# Mutating a minibinder against a SnoaL-like domain-containing protein

The starting design is a helical minibinder of 84 residues that rests its first two helices against a largely hydrophobic patch on its target, a SnoaL-like domain-containing protein.

Target sequence: MSHPNTELIQRFYTAFQQRDAESMVACYADDVVFSDPAFGELHGDEARDMWRMLVARAQNFSLTFEGVEADDRSGRARWIASYLFGQTGRAVVNRIDARFVFRDGRIVEHRDSFDLWSWTRQALGLKGTLLGWSPLVQRAIRAQARKGLDVYRRRQPRA

Starting design: DELEELWEIFEILKELVKELEENPSNKNSEEYKEELEELRKMLEKFEEALEEFELKVKDSEEYEELQELKEDFKDMEKELNKYQ

The two are predicted to dock like this:
Amino acid sequence: MSHPNTELIQRFYTAFQQRDAESMVACYADDVVFSDPAFGELHGDEARDMWRMLVARAQNFSLTFEGVEADDRSGRARWIASYLFGQTGRAVVNRIDARFVFRDGRIVEHRDSFDLWSWTRQALGLKGTLLGWSPLVQRAIRAQARKGLDVYRRRQPRA
Amino acid sequence: DELEELWEIFEILKELVKELEENPSNKNSEEYKEELEELRKMLEKFEEALEEFELKVKDSEEYEELQELKEDFKDMEKELNKYQ
Repeated sequence: MSHPNTELIQRFYTAFQQRDAESMVACYADDVVFSDPAFGELHGDEARDMWRMLVARAQNFSLTFEGVEADDRSGRARWIASYLFGQTGRAVVNRIDARFVFRDGRIVEHRDSFDLWSWTRQALGLKGTLLGWSPLVQRAIRAQARKGLDVYRRRQPRA
Repeated sequence: DELEELWEIFEILKELVKELEENPSNKNSEEYKEELEELRKMLEKFEEALEEFELKVKDSEEYEELQELKEDFKDMEKELNKYQ
């Protein structure tokens, strides 16, 4: 007898495990707002396209999730993503806390939190270890991530 | 290899120092002062990494190249100290 919003979160991550980006983004409201440390804040189709891009580019990807709790308004989960970072080939294990806000059975806000410095140590090696704590470098990482998403979005056929 | 990564980091730091030099109109701003302090902290962490790597390569062929990197890094530190 799980809450429908608990089932919605579980559907989102199960679709991610299956690399089914369209089932993932179908959990979102049209006007969803997503944020995390790497991309910052993304709205609507930006957020949907980010998940499509990540699924399309994932190498050796797997995830586990746990602690799924939700009520009518909000929810949370913890998940662990494991993959090879494409630019460096380095293995990443990222631990993410997710928070959700719901509207009419859809996710309208989704905030992922993780330690960006920990991510850079894994993904970038010594460069990340020495530099990744810095707000200057974190802003540069965010700008590069946003640029990569913009390039991906321009290359998508419009249907 | 780790020595090559250290050279790449050095080049990144050198570009950051150069960018700081090329922004004279903002030298009294709080943003400039914060960026200078962050860059100094990056240089301190890099120096620690050089010293740690030196212990690893003390009996190897990489030691001489590491000394060249350390000298170039000292020159960069002197350049940054002009902007106190």

Binder helix 1 covers the target's Leu126, Lys127, Leu130 and Leu131. Helix 2 shares Leu130 and Leu131 and extends across the target's loop residues Trp133 and Ser134 to Pro135 and Leu136. Every structure and binding effect described here is computed, not measured. Each mutant is made from the working design, the best so far, and compared with it.

## 1. I9E

Ile9, on binder helix 1, nestles among the target's Leu126, Lys127, Leu130 and Leu131. Is the binder improved by I9E?

Result: It appears not; predicted binding worsens. The mutant cannot be placed reliably on the target. Burying a charge among leucines is probably costly, even with a lysine nearby.

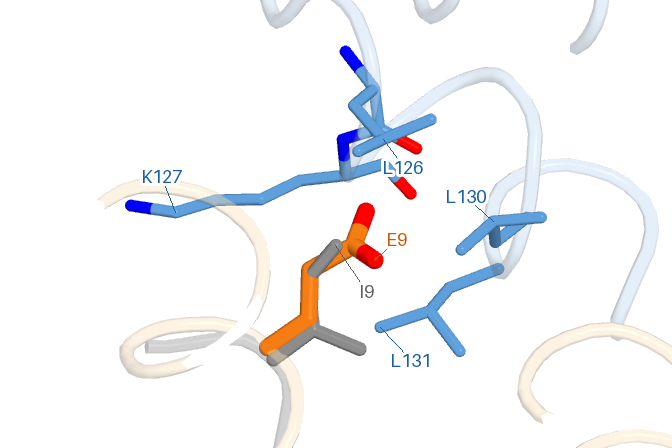
I9E overlaid on the earlier pose, with the old side chain gray, the new one orange, and target Leu126, Lys127, Leu130 and Leu131 blue. In every panel, a dashed line is a polar contact in that particular model; some don't hold up in repeat predictions, and the text doesn't count them.

## 2. E8Y

The binder's Glu8, on helix 1, lies against target Lys127 and forms a salt bridge with it. Following E8Y, how does binding compare with the working design?

Result: The mutant is predicted to bind worse. Its position is uncertain, but neutral tyrosine cannot keep the salt bridge, which may explain the loss.

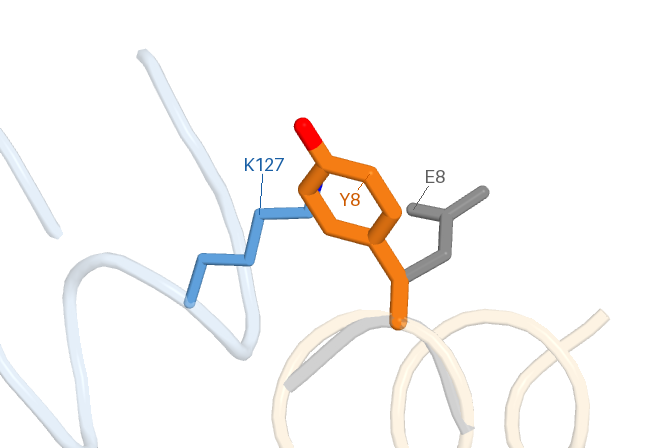
E8Y overlaid on the earlier pose, beside target Lys127.

## 3. M42F

Met42, on binder helix 2, touches the target's Leu131, Trp133 and Leu136. In your view, does M42F make the binder stick better?

Result: No, it weakens predicted binding. No dependable arrangement of the complex emerges. Both side chains are hydrophobic, so the likely trouble is the size and rigidity of the ring.

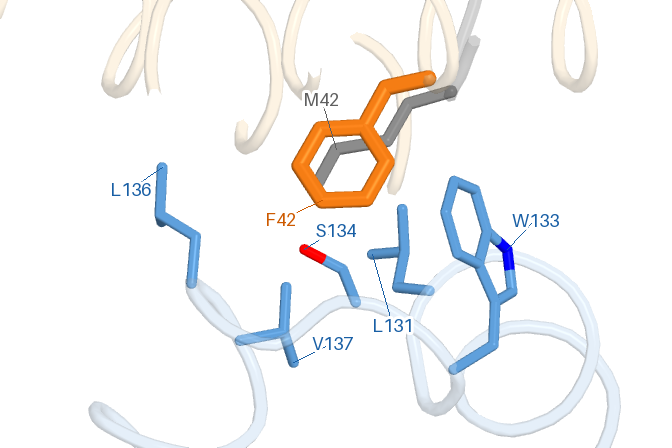
M42F with target Leu131, Trp133, Ser134, Leu136 and Val137.

## 4. E5L

Near the beginning of helix 1, the binder's Glu5 leans on target Leu126. Would E5L make the binder better?

Result: Probably not; modelled binding looks worse. The new contacts are unclear. Pairing leucines sounds attractive, but this position may be exposed enough to prefer a charged side chain.

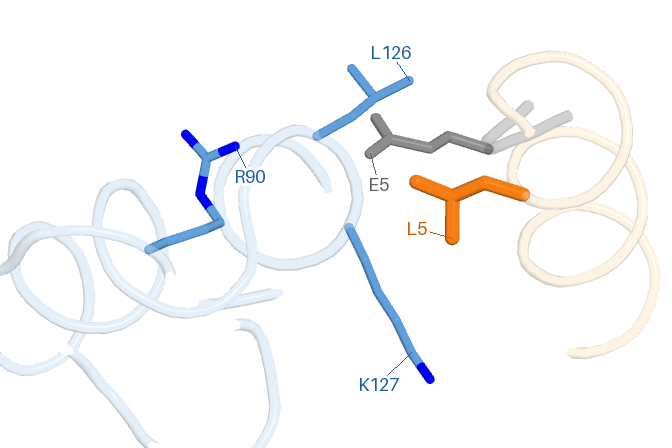
E5L with target Arg90, Leu126 and Lys127.

## 5. E8W

Glu8 of the binder still pairs its negative charge with target Lys127. Is the binder improved by E8W?

Result: It appears not; computed binding falls. The mutant has no well-defined placement. An aromatic ring can lie along a lysine, but here that seems a poor trade for the salt bridge, as with tyrosine.

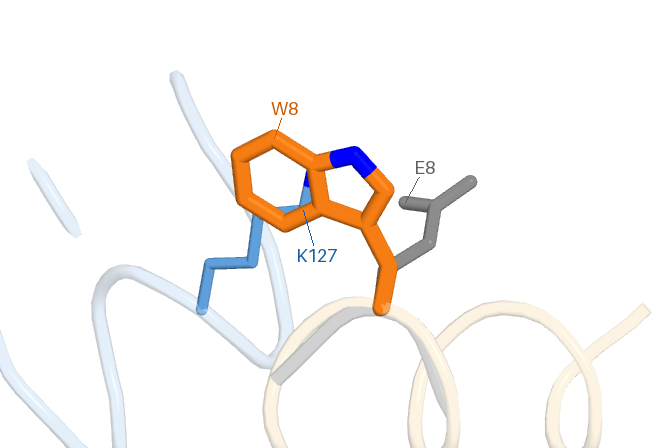
E8W overlaid on the earlier pose, beside target Lys127.

## 6. E5N

The binder's Glu5 remains against target Leu126. Following E5N, which supplies a shorter, neutral, polar side chain, how does binding compare with the working design?

Result: It is predicted to be worse. The contacts cannot be assigned with confidence. Polarity alone seems insufficient, suggesting that glutamate's charge, reach or greater tendency to form a helix matters.

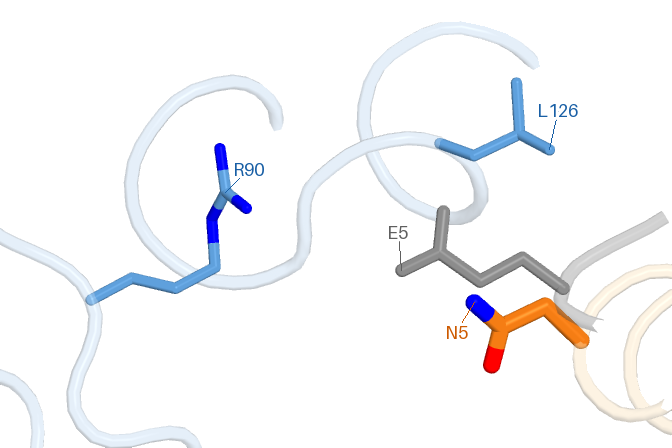
E5N with target Arg90 and Leu126.

## 7. L6F

Leu6, on binder helix 1, also touches target Leu126. Do you expect L6F to make the binder stick better?

Result: Yes, predicted binding improves, and L6F joins the working design. Phe6 keeps the contact with Leu126, while the binder's Met42 loses touch with target Leu136. The broader ring may cover Leu126 better, though the contacts alone do not explain the gain.

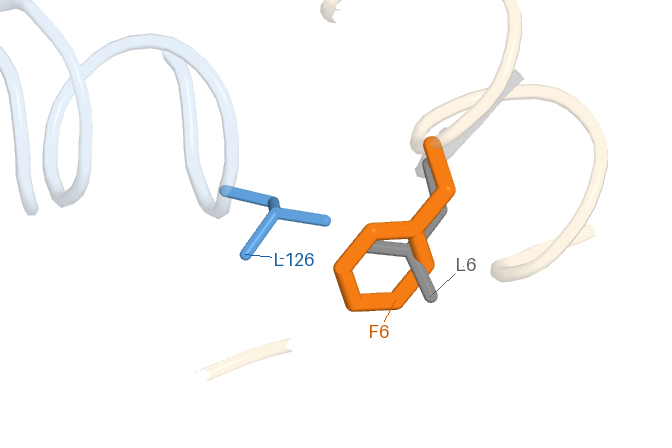
L6F beside target Leu126.

## 8. E5I

The binder's Glu5 now shares target Leu126 with Phe6. Would E5I make the binder better?

Result: Probably not; it looks far worse in the prediction. No trustworthy binding geometry emerges. Like leucine and asparagine, isoleucine removes the negative charge, and its branching near the backbone may add a poor fit.

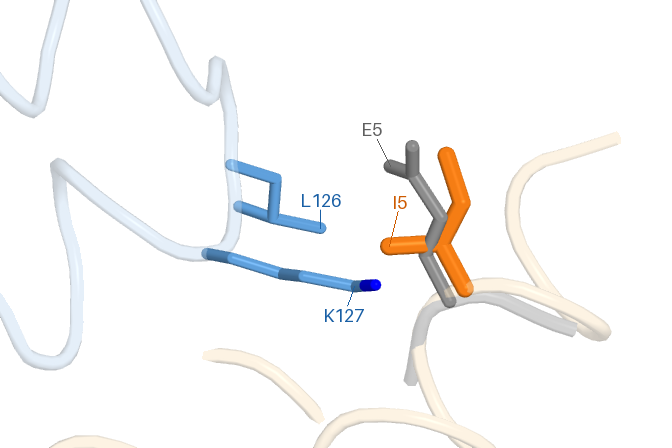
E5I with target Leu126 and Lys127.

## 9. A49G

Ala49, on binder helix 2, sits against target Leu130. Is the binder improved by A49G?

Result: It appears not; binding is expected to worsen. How the mutant sits is unresolved. Glycine removes the methyl group and tends to loosen helices, and either effect could be responsible.

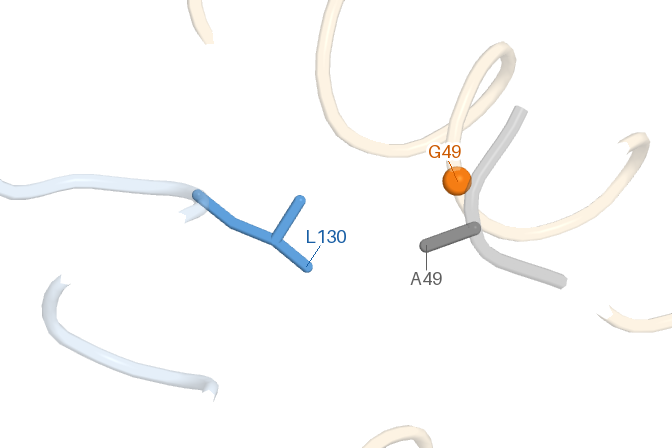
A49G beside target Leu130.

## 10. K41Q

Lys41, on binder helix 2, lies along Trp133 in the target's loop. Following K41Q, how does binding compare with the working design?

Result: The two are predicted to bind comparably, so Lys41 stays. Gln41 also meets Trp133, suggesting that this contact depends more on a reasonably long side chain than on positive charge.

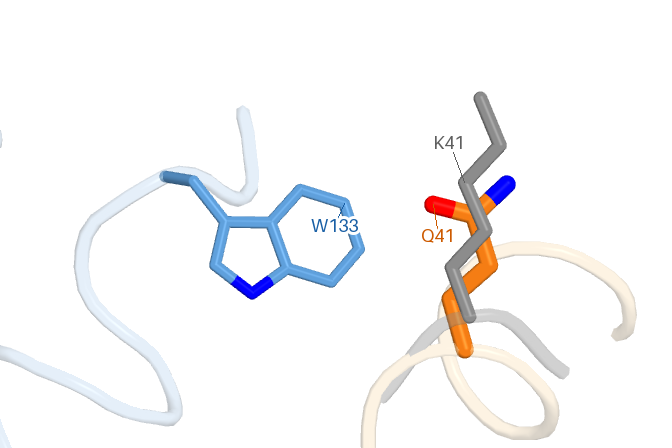
K41Q beside target Trp133.

## 11. L16F

Leu16, farther along binder helix 1, makes no consistent contact with the target. In your view, does L16F make the binder stick better?

Result: Yes, modelled binding improves, and L16F is carried forward. Phe16 reaches the target's Leu136 and Val137, and the binder's Met42 regains Leu136. The larger side chain probably spans a gap, bringing helix 1 onto more of the hydrophobic patch.

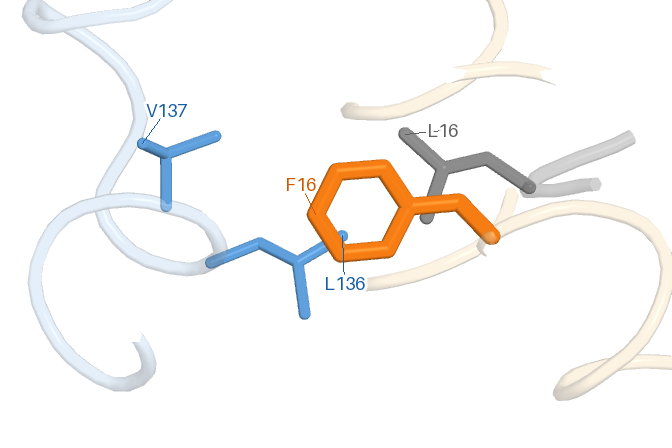
L16F with target Leu136 and Val137.

## 12. M42L

In the working design, Met42 now touches the target's Leu131, Trp133, Leu136 and Val137. Would M42L make the binder better?

Result: Probably, yes; predicted binding is far better, and M42L is kept. Leu42 holds Leu131, Trp133 and Val137 and meets Ser134 in place of Leu136. Elsewhere, binder Phe16 gains target Ala140 and binder Leu39 gains Leu136, while binder Glu38 loses its hydrogen bonds to Ser134 and the Leu136 backbone. Compact leucine may let the surfaces nest in a way that methionine and phenylalanine do not, outweighing those lost bonds.

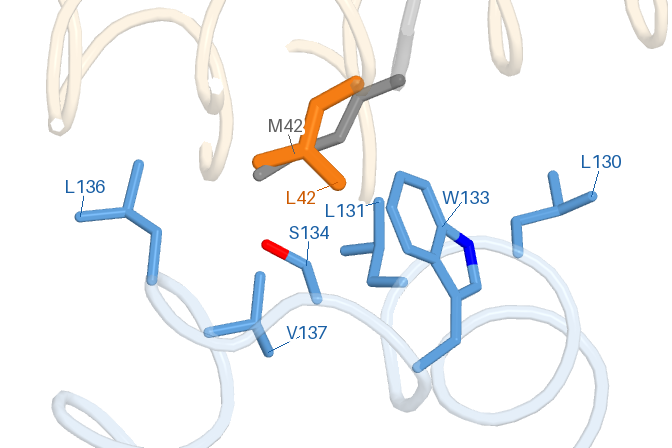
M42L with target Leu130, Leu131, Trp133, Ser134, Leu136 and Val137.

## 13. I9T

The binder's Ile9 now contacts the target's Leu126, Lys127 and Leu131. Is the binder improved by I9T?

Result: It appears not; predicted binding hardly changes, and Ile9 stays. Thr9 keeps Lys127 and Leu131 but leaves Leu126. Binder Glu5 gains a salt bridge to target Arg90 and a hydrogen bond to the Leu126 backbone, and binder Leu13 reaches Leu131. Meanwhile, binder Glu8 and Leu39 lose their close packing against Lys127 and Leu136, respectively. These shifts may cancel. Threonine, unlike glutamate, is uncharged and branched like isoleucine, which could explain why it is tolerated.

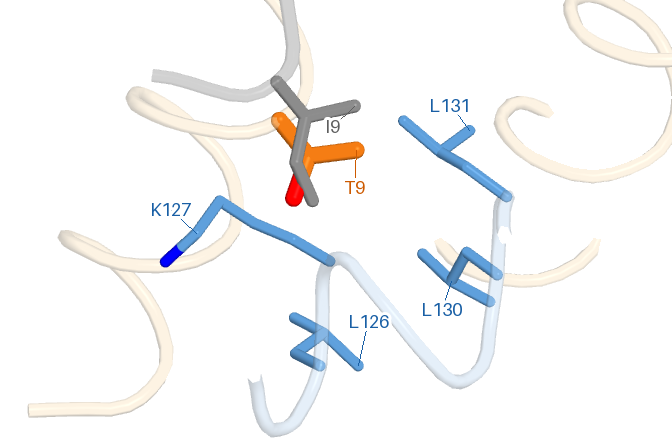
I9T with target Leu126, Lys127, Leu130 and Leu131.

## 14. L39S

Leu39, on binder helix 2, rests against target Leu136. Following L39S, how does binding compare with the working design?

Result: The mutant is computed to bind worse. Ser39 only grazes Leu136, binder Phe16 loses target Ala140, and binder Lys45 loses target Trp133. Small, polar serine probably leaves a gap that loosens the surrounding interface.

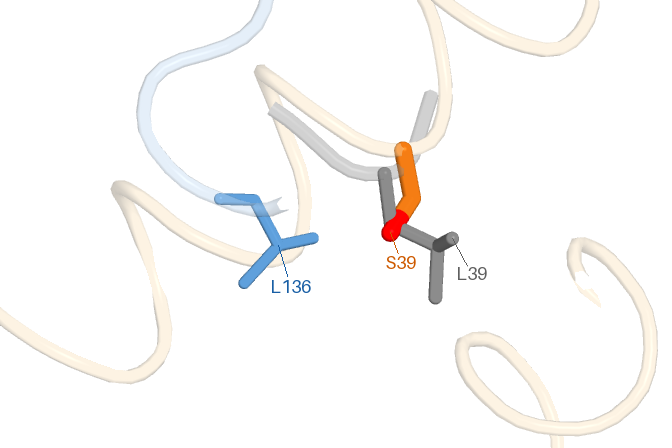
L39S beside target Leu136.

## 15. E68K

Glu68, on binder helix 3, has no lasting contact with the target. Do you think the charge reversal E68K makes the binder stick better?

Result: No, predicted binding stays roughly where it is, and Glu68 remains. Lys68 does not engage the target either, which probably explains the indifference. Binder Leu39 loses its contact with target Leu136, at no evident cost.

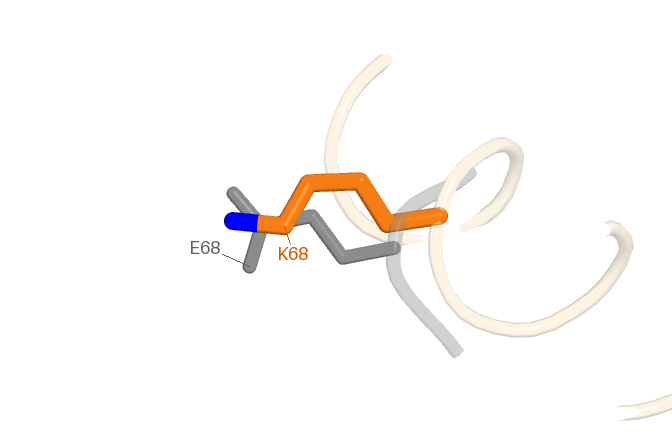
E68K, with no target residue close enough to be drawn.

## What this target wants from a binder

The best design overall carries L6F/L16F/M42L. It is predicted to bind far better than the starting design, with a confidently modelled interface.

Final design: DELEEFWEIFEILKEFVKELEENPSNKNSEEYKEELEELRKLLEKFEEALEEFELKVKDSEEYEELQELKEDFKDMEKELNKYQ

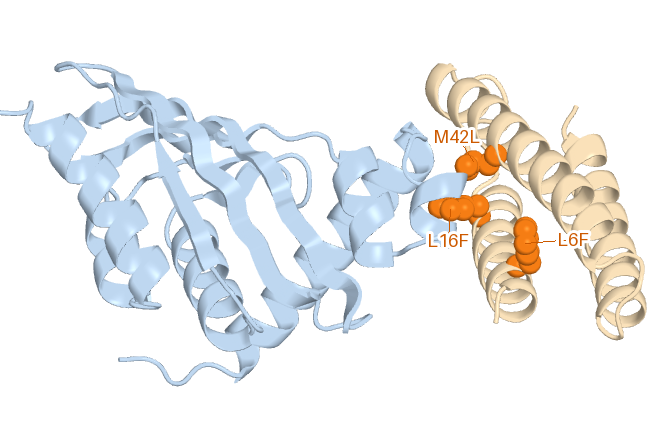
The final complex, with the target pale blue, the binder pale orange and the L6F/L16F/M42L side chains as orange spheres.

The predictions favor closely fitted hydrophobic side chains across both binder helices. On helix 1, they prefer Phe6 against target Leu126 and Phe16 reaching Leu136, Val137 and Ala140. Between these, the binder's Ile9 and Ile12 cover Leu131, with threonine tolerated at position 9. On helix 2, they prefer Leu42 among the target's Leu131, Trp133, Ser134 and Val137, supported by Leu39 on Leu136 and Ala49 on Leu130.

Around that core, the predictions favor keeping the binder's Glu5 beside target Leu126 and Glu8 paired with target Lys127. The binder's long Lys41 and Lys45 side chains meet Trp133, and glutamine serves about as well at position 41. The changes they disfavor are glutamate at position 9, aromatic rings at 8 or 42, neutral replacements at 5, and trimming position 39 to serine or 49 to glycine.